# Fitting a nanobody to a ubiquitin family protein

The surface at issue is a largely hydrophobic patch on a ubiquitin family protein from Parabasalia. It spreads across one face of the beta sheet and takes in a short hairpin loop, the loop after the main helix and the start of the C-terminal tail. Valines and leucines fill its middle, with polar groups around the rim.

The target sequence, which may be one domain of the protein: MLIYVHTVSGRKHQLEVEPSITIAAIKEELLQREGISIEQQRLLFRGQNLTDNQTVETAHISAGEVLHMVLALRAG

The starting binder, a nanobody of 118 residues: QVQLQESGGGLVQPGGSLRLSCIASGRSISDYNVGWFRQVPGKERTFVSGISKDNDEEYYVNSVKGRFTISRDRAKNTVYLQMNSLKPEDTAVYYCAASEDWYEFDYWGQGTQVTVSS

Modelled complex:
Amino acid sequence: MLIYVHTVSGRKHQLEVEPSITIAAIKEELLQREGISIEQQRLLFRGQNLTDNQTVETAHISAGEVLHMVLALRAG
Amino acid sequence: QVQLQESGGGLVQPGGSLRLSCIASGRSISDYNVGWFRQVPGKERTFVSGISKDNDEEYYVNSVKGRFTISRDRAKNTVYLQMNSLKPEDTAVYYCAASEDWYEFDYWGQGTQVTVSS
Repeated sequence: MLIYVHTVSGRKHQLEVEPSITIAAIKEELLQREGISIEQQRLLFRGQNLTDNQTVETAHISAGEVLHMVLALRAG
Repeated sequence: QVQLQESGGGLVQPGGSLRLSCIASGRSISDYNVGWFRQVPGKERTFVSGISKDNDEEYYVNSVKGRFTISRDRAKNTVYLQMNSLKPEDTAVYYCAASEDWYEFDYWGQGTQVTVSS
């Protein structure tokens, strides 16, 4: 299925994914494309934070949906 | 609205250093997350480094981590990017941009050219 990620650079990345793909795996792909480490990434769907162990399926992300990648605040 | 102006670009040899400045006017730089981006002609602009408005937390892409340092001087209304150990692949136009939430960068400077060549 096709989904999209809008990143801090203003780019919209098209990703072909299986519904079973984890959010962690999506972050690894964005690391390859943007060079932003996984720990600095925060993925949002419909304004809600996605956790690394969720999948596209368990997060209820349908084909054509847009995720947003923003920079995560780290403690300290 | 905040207005941003970059300066400090130039020609430098590999291994050299430059410090870029992003001077804000119209609003306080303290109200914004500030990012540095770079663009090579014919390619898309990419994120380089950022500094958060809340606690000055610093962000770096892996290709510059350990070589670049971002900082904010609130008294001078300025964000700096100290670029050390420069490589030819760092050659680009560098832009600073301001955002309230990291979601969208609404305010952009004009860019400053950095060229790393022997």

All structures and binding effects here are predictions, not measurements, and they may be mistaken. Residues are numbered sequentially along each chain, without an antibody numbering scheme.

At the start, the nanobody's framework residues Phe37 and Phe47 both meet target Val8. CDR2 reaches the target's tail, and CDR3 lies against its sheet. Each step makes one mutation in the current lead, the best design so far, and is compared with that lead.

## Step 1: F105L

Phe105, in the binder's CDR3, only grazes target Val8. With leucine in its place, the nanobody is more likely to bind, by the model, and F105L joins the current lead.

Leu105 touches Val8 just as lightly, so the gains appear elsewhere. Binder Trp102 now packs against Val8, while binder Asn62 adds packing and another hydrogen bond to the backbone of target Gly35. A smaller hydrophobic side chain may let its neighbors settle closer to the target.

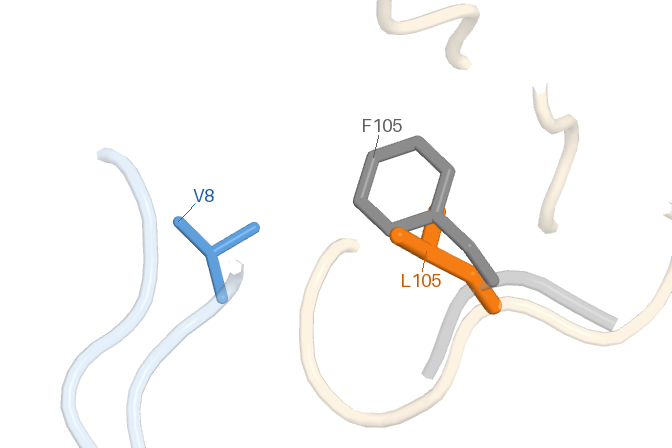
F105L beside target Val8, with the old side chain in gray, the new one in orange and target residues in blue. Throughout, dashed lines are the polar contacts of just the one model drawn; the text goes by what most predictions agree on, which may be fewer bonds.

## Step 2: S52Y

Ser52 in CDR2 makes only glancing contact with Leu73 on the target's tail. Changing it to tyrosine is expected to reduce affinity sharply.

The model finds no reliable placement for this variant, so there are no new contacts to read. The large ring may crowd the space between CDR2 and the tail. Serine stays.

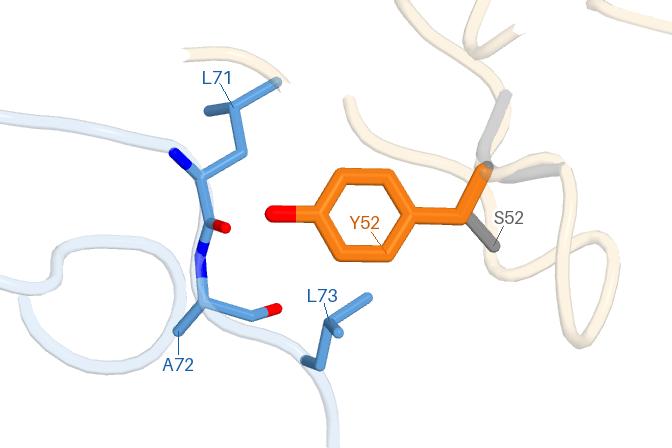
S52Y, laid onto the earlier design's pose, with target Leu71, Ala72 and Leu73.

## Step 3: L105W

Binder Leu105, which brushes target Val8, becomes tryptophan. The mutation is computed to be highly unfavorable, and the lead keeps its leucine.

No trustworthy complex emerges. Leucine, phenylalanine and tryptophan rank in that order here, smallest first, which suggests that room is limited.

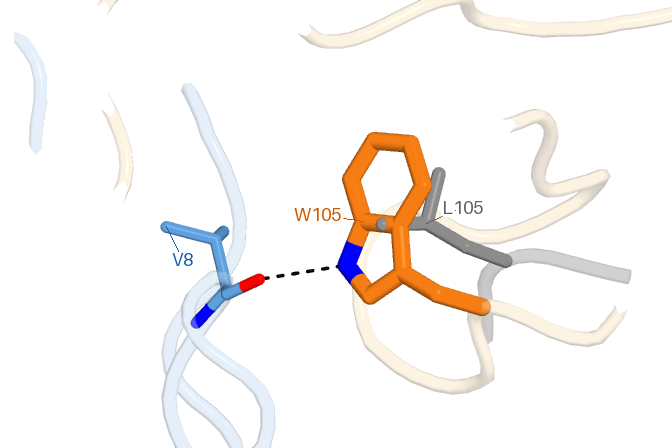
L105W near target Val8.

## Step 4: W102L

Trp102 in CDR3 lies against target Val8, Val70 and Leu71. A leucine at this position is far inferior by the score and is not kept.

The binding pose becomes uncertain. Leucine is hydrophobic too, but it probably cannot span target residues on both the hairpin loop and the final strand as the broad indole ring does.

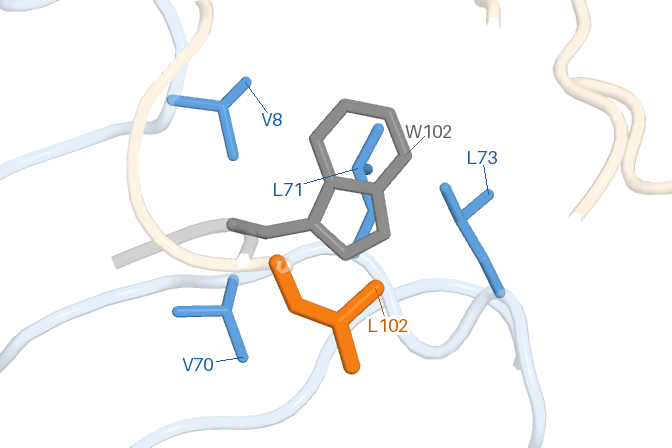
W102L with target Val8, Val70, Leu71 and Leu73.

## Step 5: W102H

Histidine now replaces the same tryptophan, offering a different nitrogen-containing ring to target Val8, Val70 and Leu71. By the model, this variant is much less likely to bind.

It has no convincing pose. Histidine is smaller and more polar than tryptophan, presumably a poor match for three aliphatic side chains. Trp102 remains.

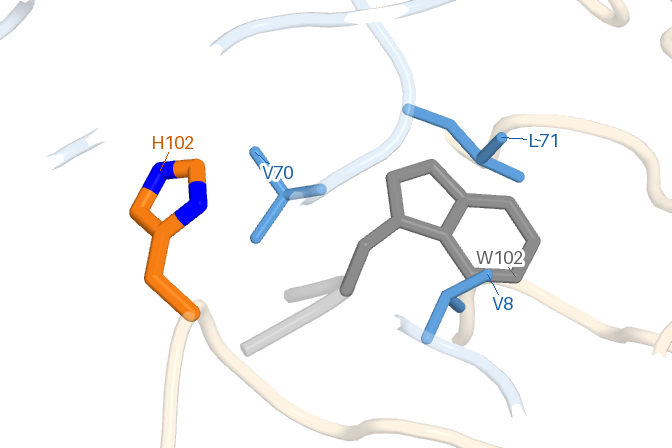
W102H, laid onto the earlier design's pose, with target Val8, Val70 and Leu71.

## Step 6: S52F

Binder Ser52, at the fringe of target Leu73, is changed to phenylalanine. The result is computed to be strongly unfavorable, so the lead is unchanged.

The model cannot place this variant with confidence. Since the outcome matches tyrosine's, the bulk of the ring is a likelier culprit than tyrosine's hydroxyl.

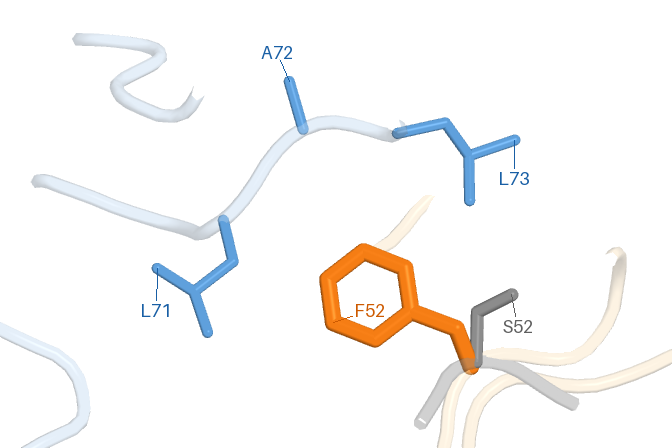
S52F beside target Leu71, Ala72 and Leu73.

## Step 7: Y59F

Tyr59 in CDR2 packs against target Gln40, Leu71 and Ala72, and forms a hydrogen bond to the Ala72 backbone. Phenylalanine keeps the ring and removes the hydroxyl. This mutation is expected to enhance affinity, and the current lead now carries F105L and Y59F.

Phe59 loses the hydrogen bond but retains all three packing partners and adds target Leu73. Elsewhere, binder Lys65 gains a salt bridge to target Glu39, while binder Glu57 loses its packing and backbone hydrogen bond with target Arg74. One reading is that, without the hydroxyl, the tail can close around a fully nonpolar ring, repaying the lost bonds.

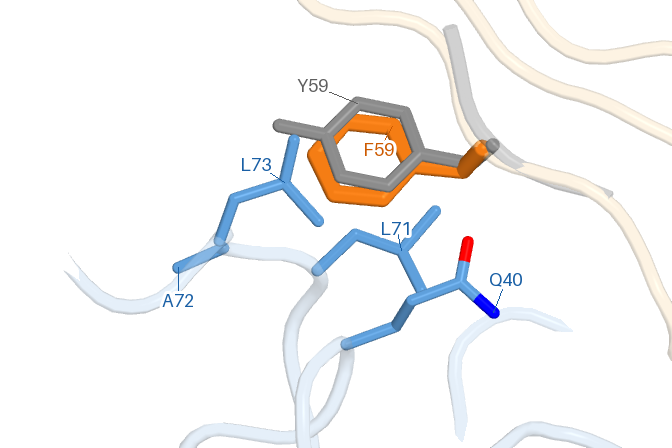
Y59F among target Gln40, Leu71, Ala72 and Leu73.

## Step 8: F59P

Binder Phe59 touches target Gln40, Leu71, Ala72 and Leu73. Proline in its place makes the nanobody far less likely to bind, by the model, and is dropped.

No dependable pose is found. Proline has little reach, and because it restricts the backbone and lacks an amide hydrogen, it may also distort the binder's strand.

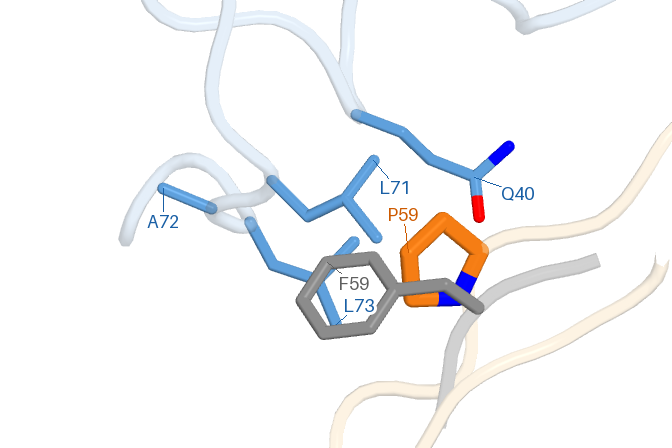
F59P, laid onto the earlier design's pose, with target Gln40, Leu71, Ala72 and Leu73.

## Step 9: F59L

Leucine takes over from Phe59, whose ring sits against target Gln40 and Leu71 through Leu73. By the score, the variant is greatly inferior, and phenylalanine stays.

The complex is again unresolved. Leucine imposes none of proline's backbone constraints, so the size and flatness of the aromatic ring seem to matter in their own right.

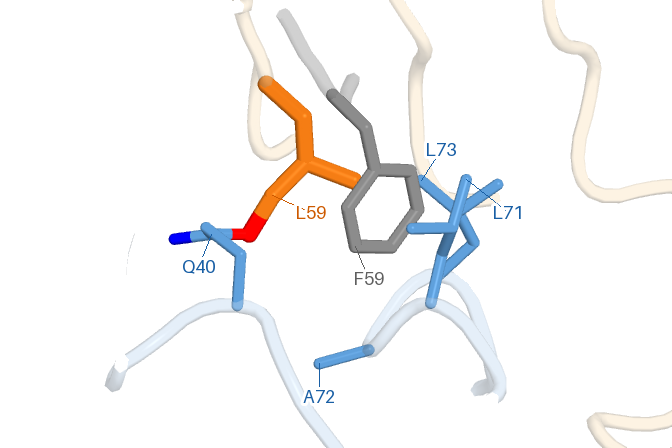
F59L with target Gln40, Leu71, Ala72 and Leu73.

## Step 10: W102L

The mutation from step 4 returns, this time in the lead containing Phe59. Binder Trp102 still rests on target Val8, Val70 and Leu71. Its replacement is expected to reduce affinity severely and is set aside.

As before, no reliable pose results. The altered packing at CDR2 apparently does not make up for losing the large CDR3 ring.

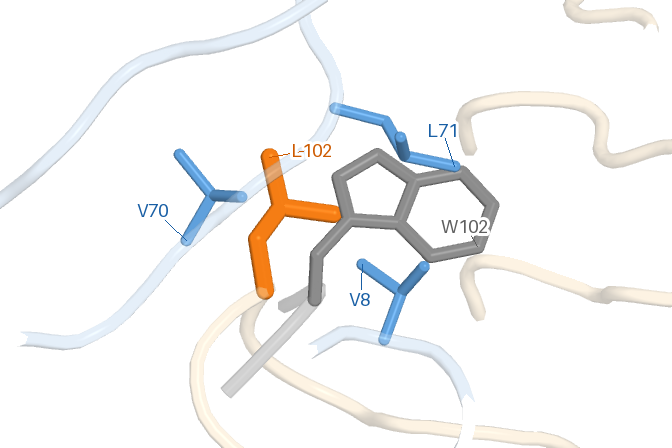
W102L in the Phe59 background, with target Val8, Val70 and Leu71.

## Step 11: Y103E

Tyr103 in CDR3 covers Leu44, His68 and Val70 on the target's sheet. Swapping it for glutamate is computed to be very unfavorable, and the lead retains tyrosine.

Glu103 still reaches Leu44 and Val70 but loses His68. Farther away, binder Phe59 parts from target Leu73, and binder Lys65 loses its salt bridge to target Glu39. A carboxylate is costly to shield from water against hydrophobic residues, and the distant losses suggest that the whole binder shifts.

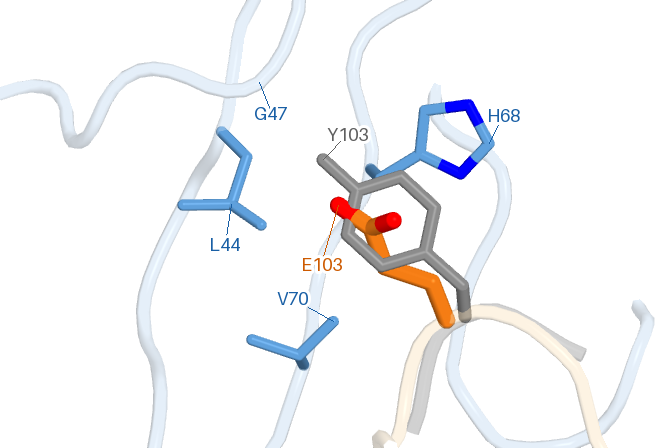
Y103E with target Leu44, Gly47, His68 and Val70.

## Step 12: W102Y

Tyrosine brings a six-membered ring to the place where binder Trp102 meets target Val8, Val70 and Leu71. The model makes this design much less likely to bind, so it is not carried forward.

Its position on the target is uncertain. A single ring with a polar tip probably covers this hydrophobic spot less fully than tryptophan's fused pair.

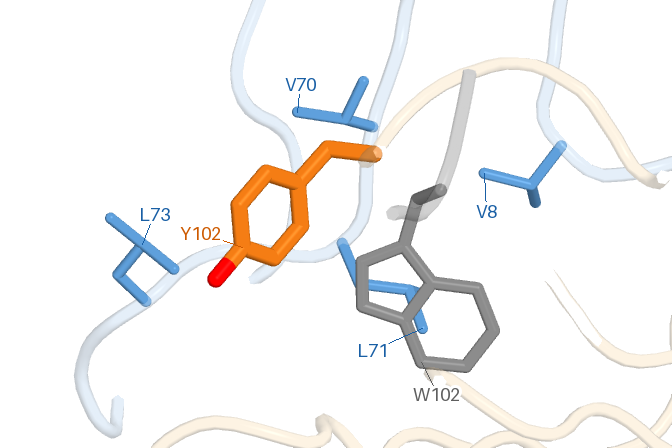
W102Y with target Val8, Val70, Leu71 and Leu73.

## Step 13: W102F

Phenylalanine offers a wholly nonpolar ring in place of Trp102, the binder's contact with target Val8, Val70 and Leu71. It proves far inferior by the score, and tryptophan is kept.

This variant also lacks a credible pose. With leucine, histidine, tyrosine and phenylalanine all faring poorly, polarity cannot be the whole explanation. The site seems to need the size and shape of the indole.

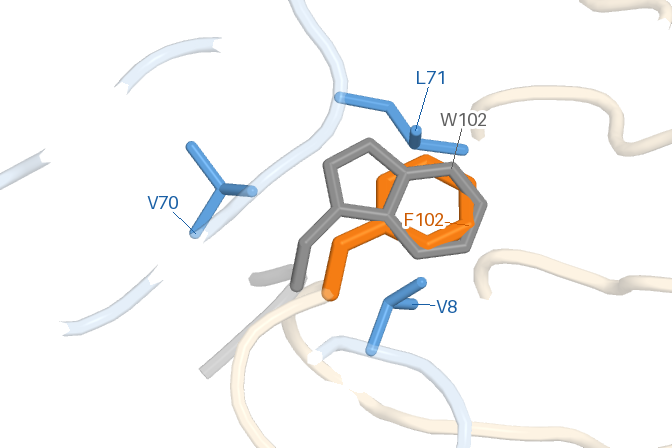
W102F with target Val8, Val70 and Leu71.

## Step 14: S52N

In the current lead, binder Ser52 has no consistent contact with the target. Changing it to asparagine is computed to be favorable, and S52N joins F105L and Y59F.

Asn52 just reaches target Leu71, a contact too faint to explain the gain alone. A compact polar side chain may fit where the two aromatic rings seemingly could not, and perhaps helps to steady CDR2.

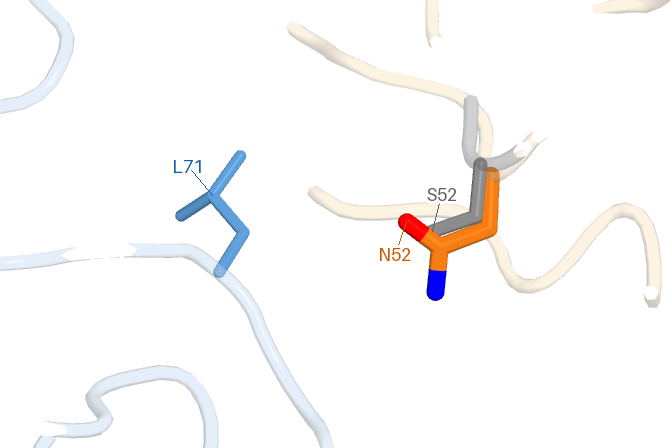
S52N near target Leu71.

## Step 15: F59I

Isoleucine replaces binder Phe59, which packs against target Gln40, Leu71, Ala72 and Leu73. The mutation is expected to reduce affinity substantially and is discarded.

The model settles on no clear pose. Isoleucine usually suits a beta strand, but like leucine it lacks the flat face that this site appears to favor.

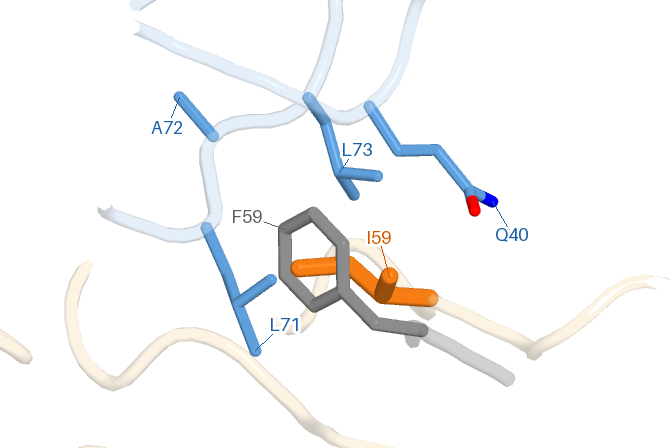
F59I with target Gln40, Leu71, Ala72 and Leu73.

## Step 16: E104H

Glu104 in CDR3 makes no lasting contact with the target. With histidine there, the design is far inferior by the score, so glutamate stays.

His104 makes no lasting contact either, yet binder Glu57 and Phe59 both lose their packing against target Leu73. The local contacts do not explain this. Removing the negative charge might alter the shape of CDR3 or the angle at which the nanobody sits.

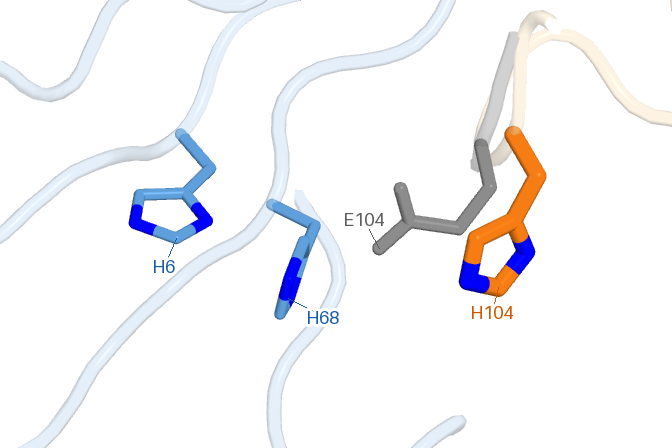
E104H with target His6 and His68.

## Step 17: D101R

Asp101 in CDR3 only skims target Val70. An arginine here leaves the nanobody much less likely to bind, by the model, and is not adopted.

No well-defined complex is predicted, and so light a starting contact says little about why. Reversing the charge and lengthening the side chain could disturb the loop that presents Trp102 and Tyr103.

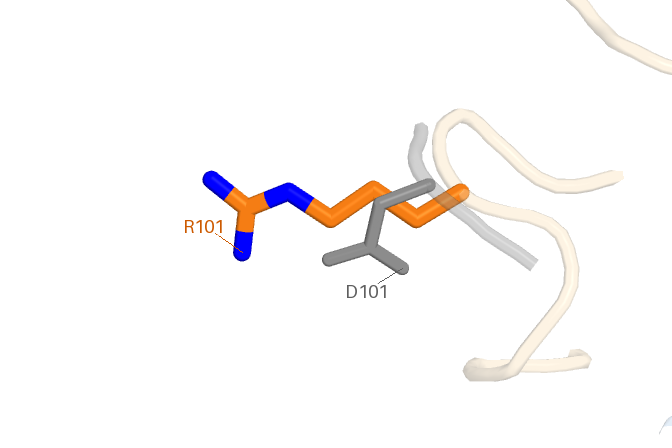
D101R, with no target residue close enough to be drawn.

## The resulting design

The best design overall combines F105L, Y59F and S52N. It is far superior to the starting nanobody by the score, and its interface is predicted with confidence.

Its sequence: QVQLQESGGGLVQPGGSLRLSCIASGRSISDYNVGWFRQVPGKERTFVSGINKDNDEEFYVNSVKGRFTISRDRAKNTVYLQMNSLKPEDTAVYYCAASEDWYELDYWGQGTQVTVSS

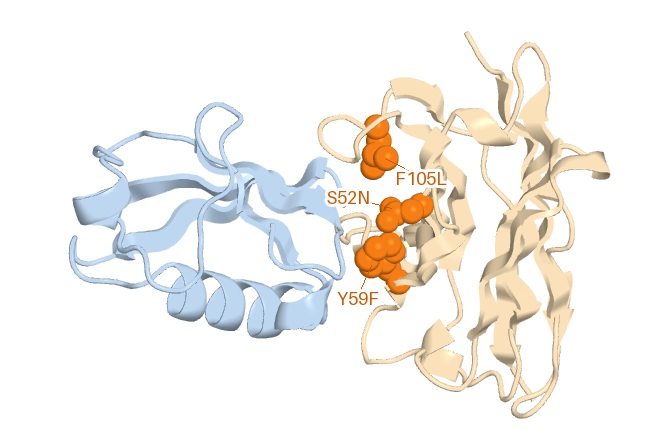
The whole final complex, with the target in pale blue, the binder in pale orange and the side chains changed by S52N, Y59F and F105L as orange spheres.

## What this target wants from a binder

The predictions favor three aromatic anchors. Tryptophan at binder position 102 covers target Val70 and Leu71, and none of the four smaller replacements comes close. Phenylalanine at 59 fits against target Gln40 and Leu71 through Leu73, where it outranks tyrosine and is far ahead of leucine, isoleucine and proline. Tyrosine at 103 packs on target Leu44 and His68, and hydrogen bonds to that histidine in the final model.

Framework residues complete the modelled interface, although their roles go untested by mutation. Binder Phe37 covers target Val8 and Ser9, Phe47 meets target Val8, Ile36 and Leu71, and Glu44 rests against target Arg11. The backbone of binder Tyr60 hydrogen bonds to target Gln40, while binder Val61 and Asn62 engage target Gly35.

Beside the anchors, the predictions favor modest side chains, with leucine at binder position 105 and asparagine at 52. They argue against aromatic rings at 52, tryptophan at 105 and glutamate at 103. They also favor keeping the acidic Asp101 and Glu104 over the arginine and histidine tried there, even though these positions make little or no contact with the target.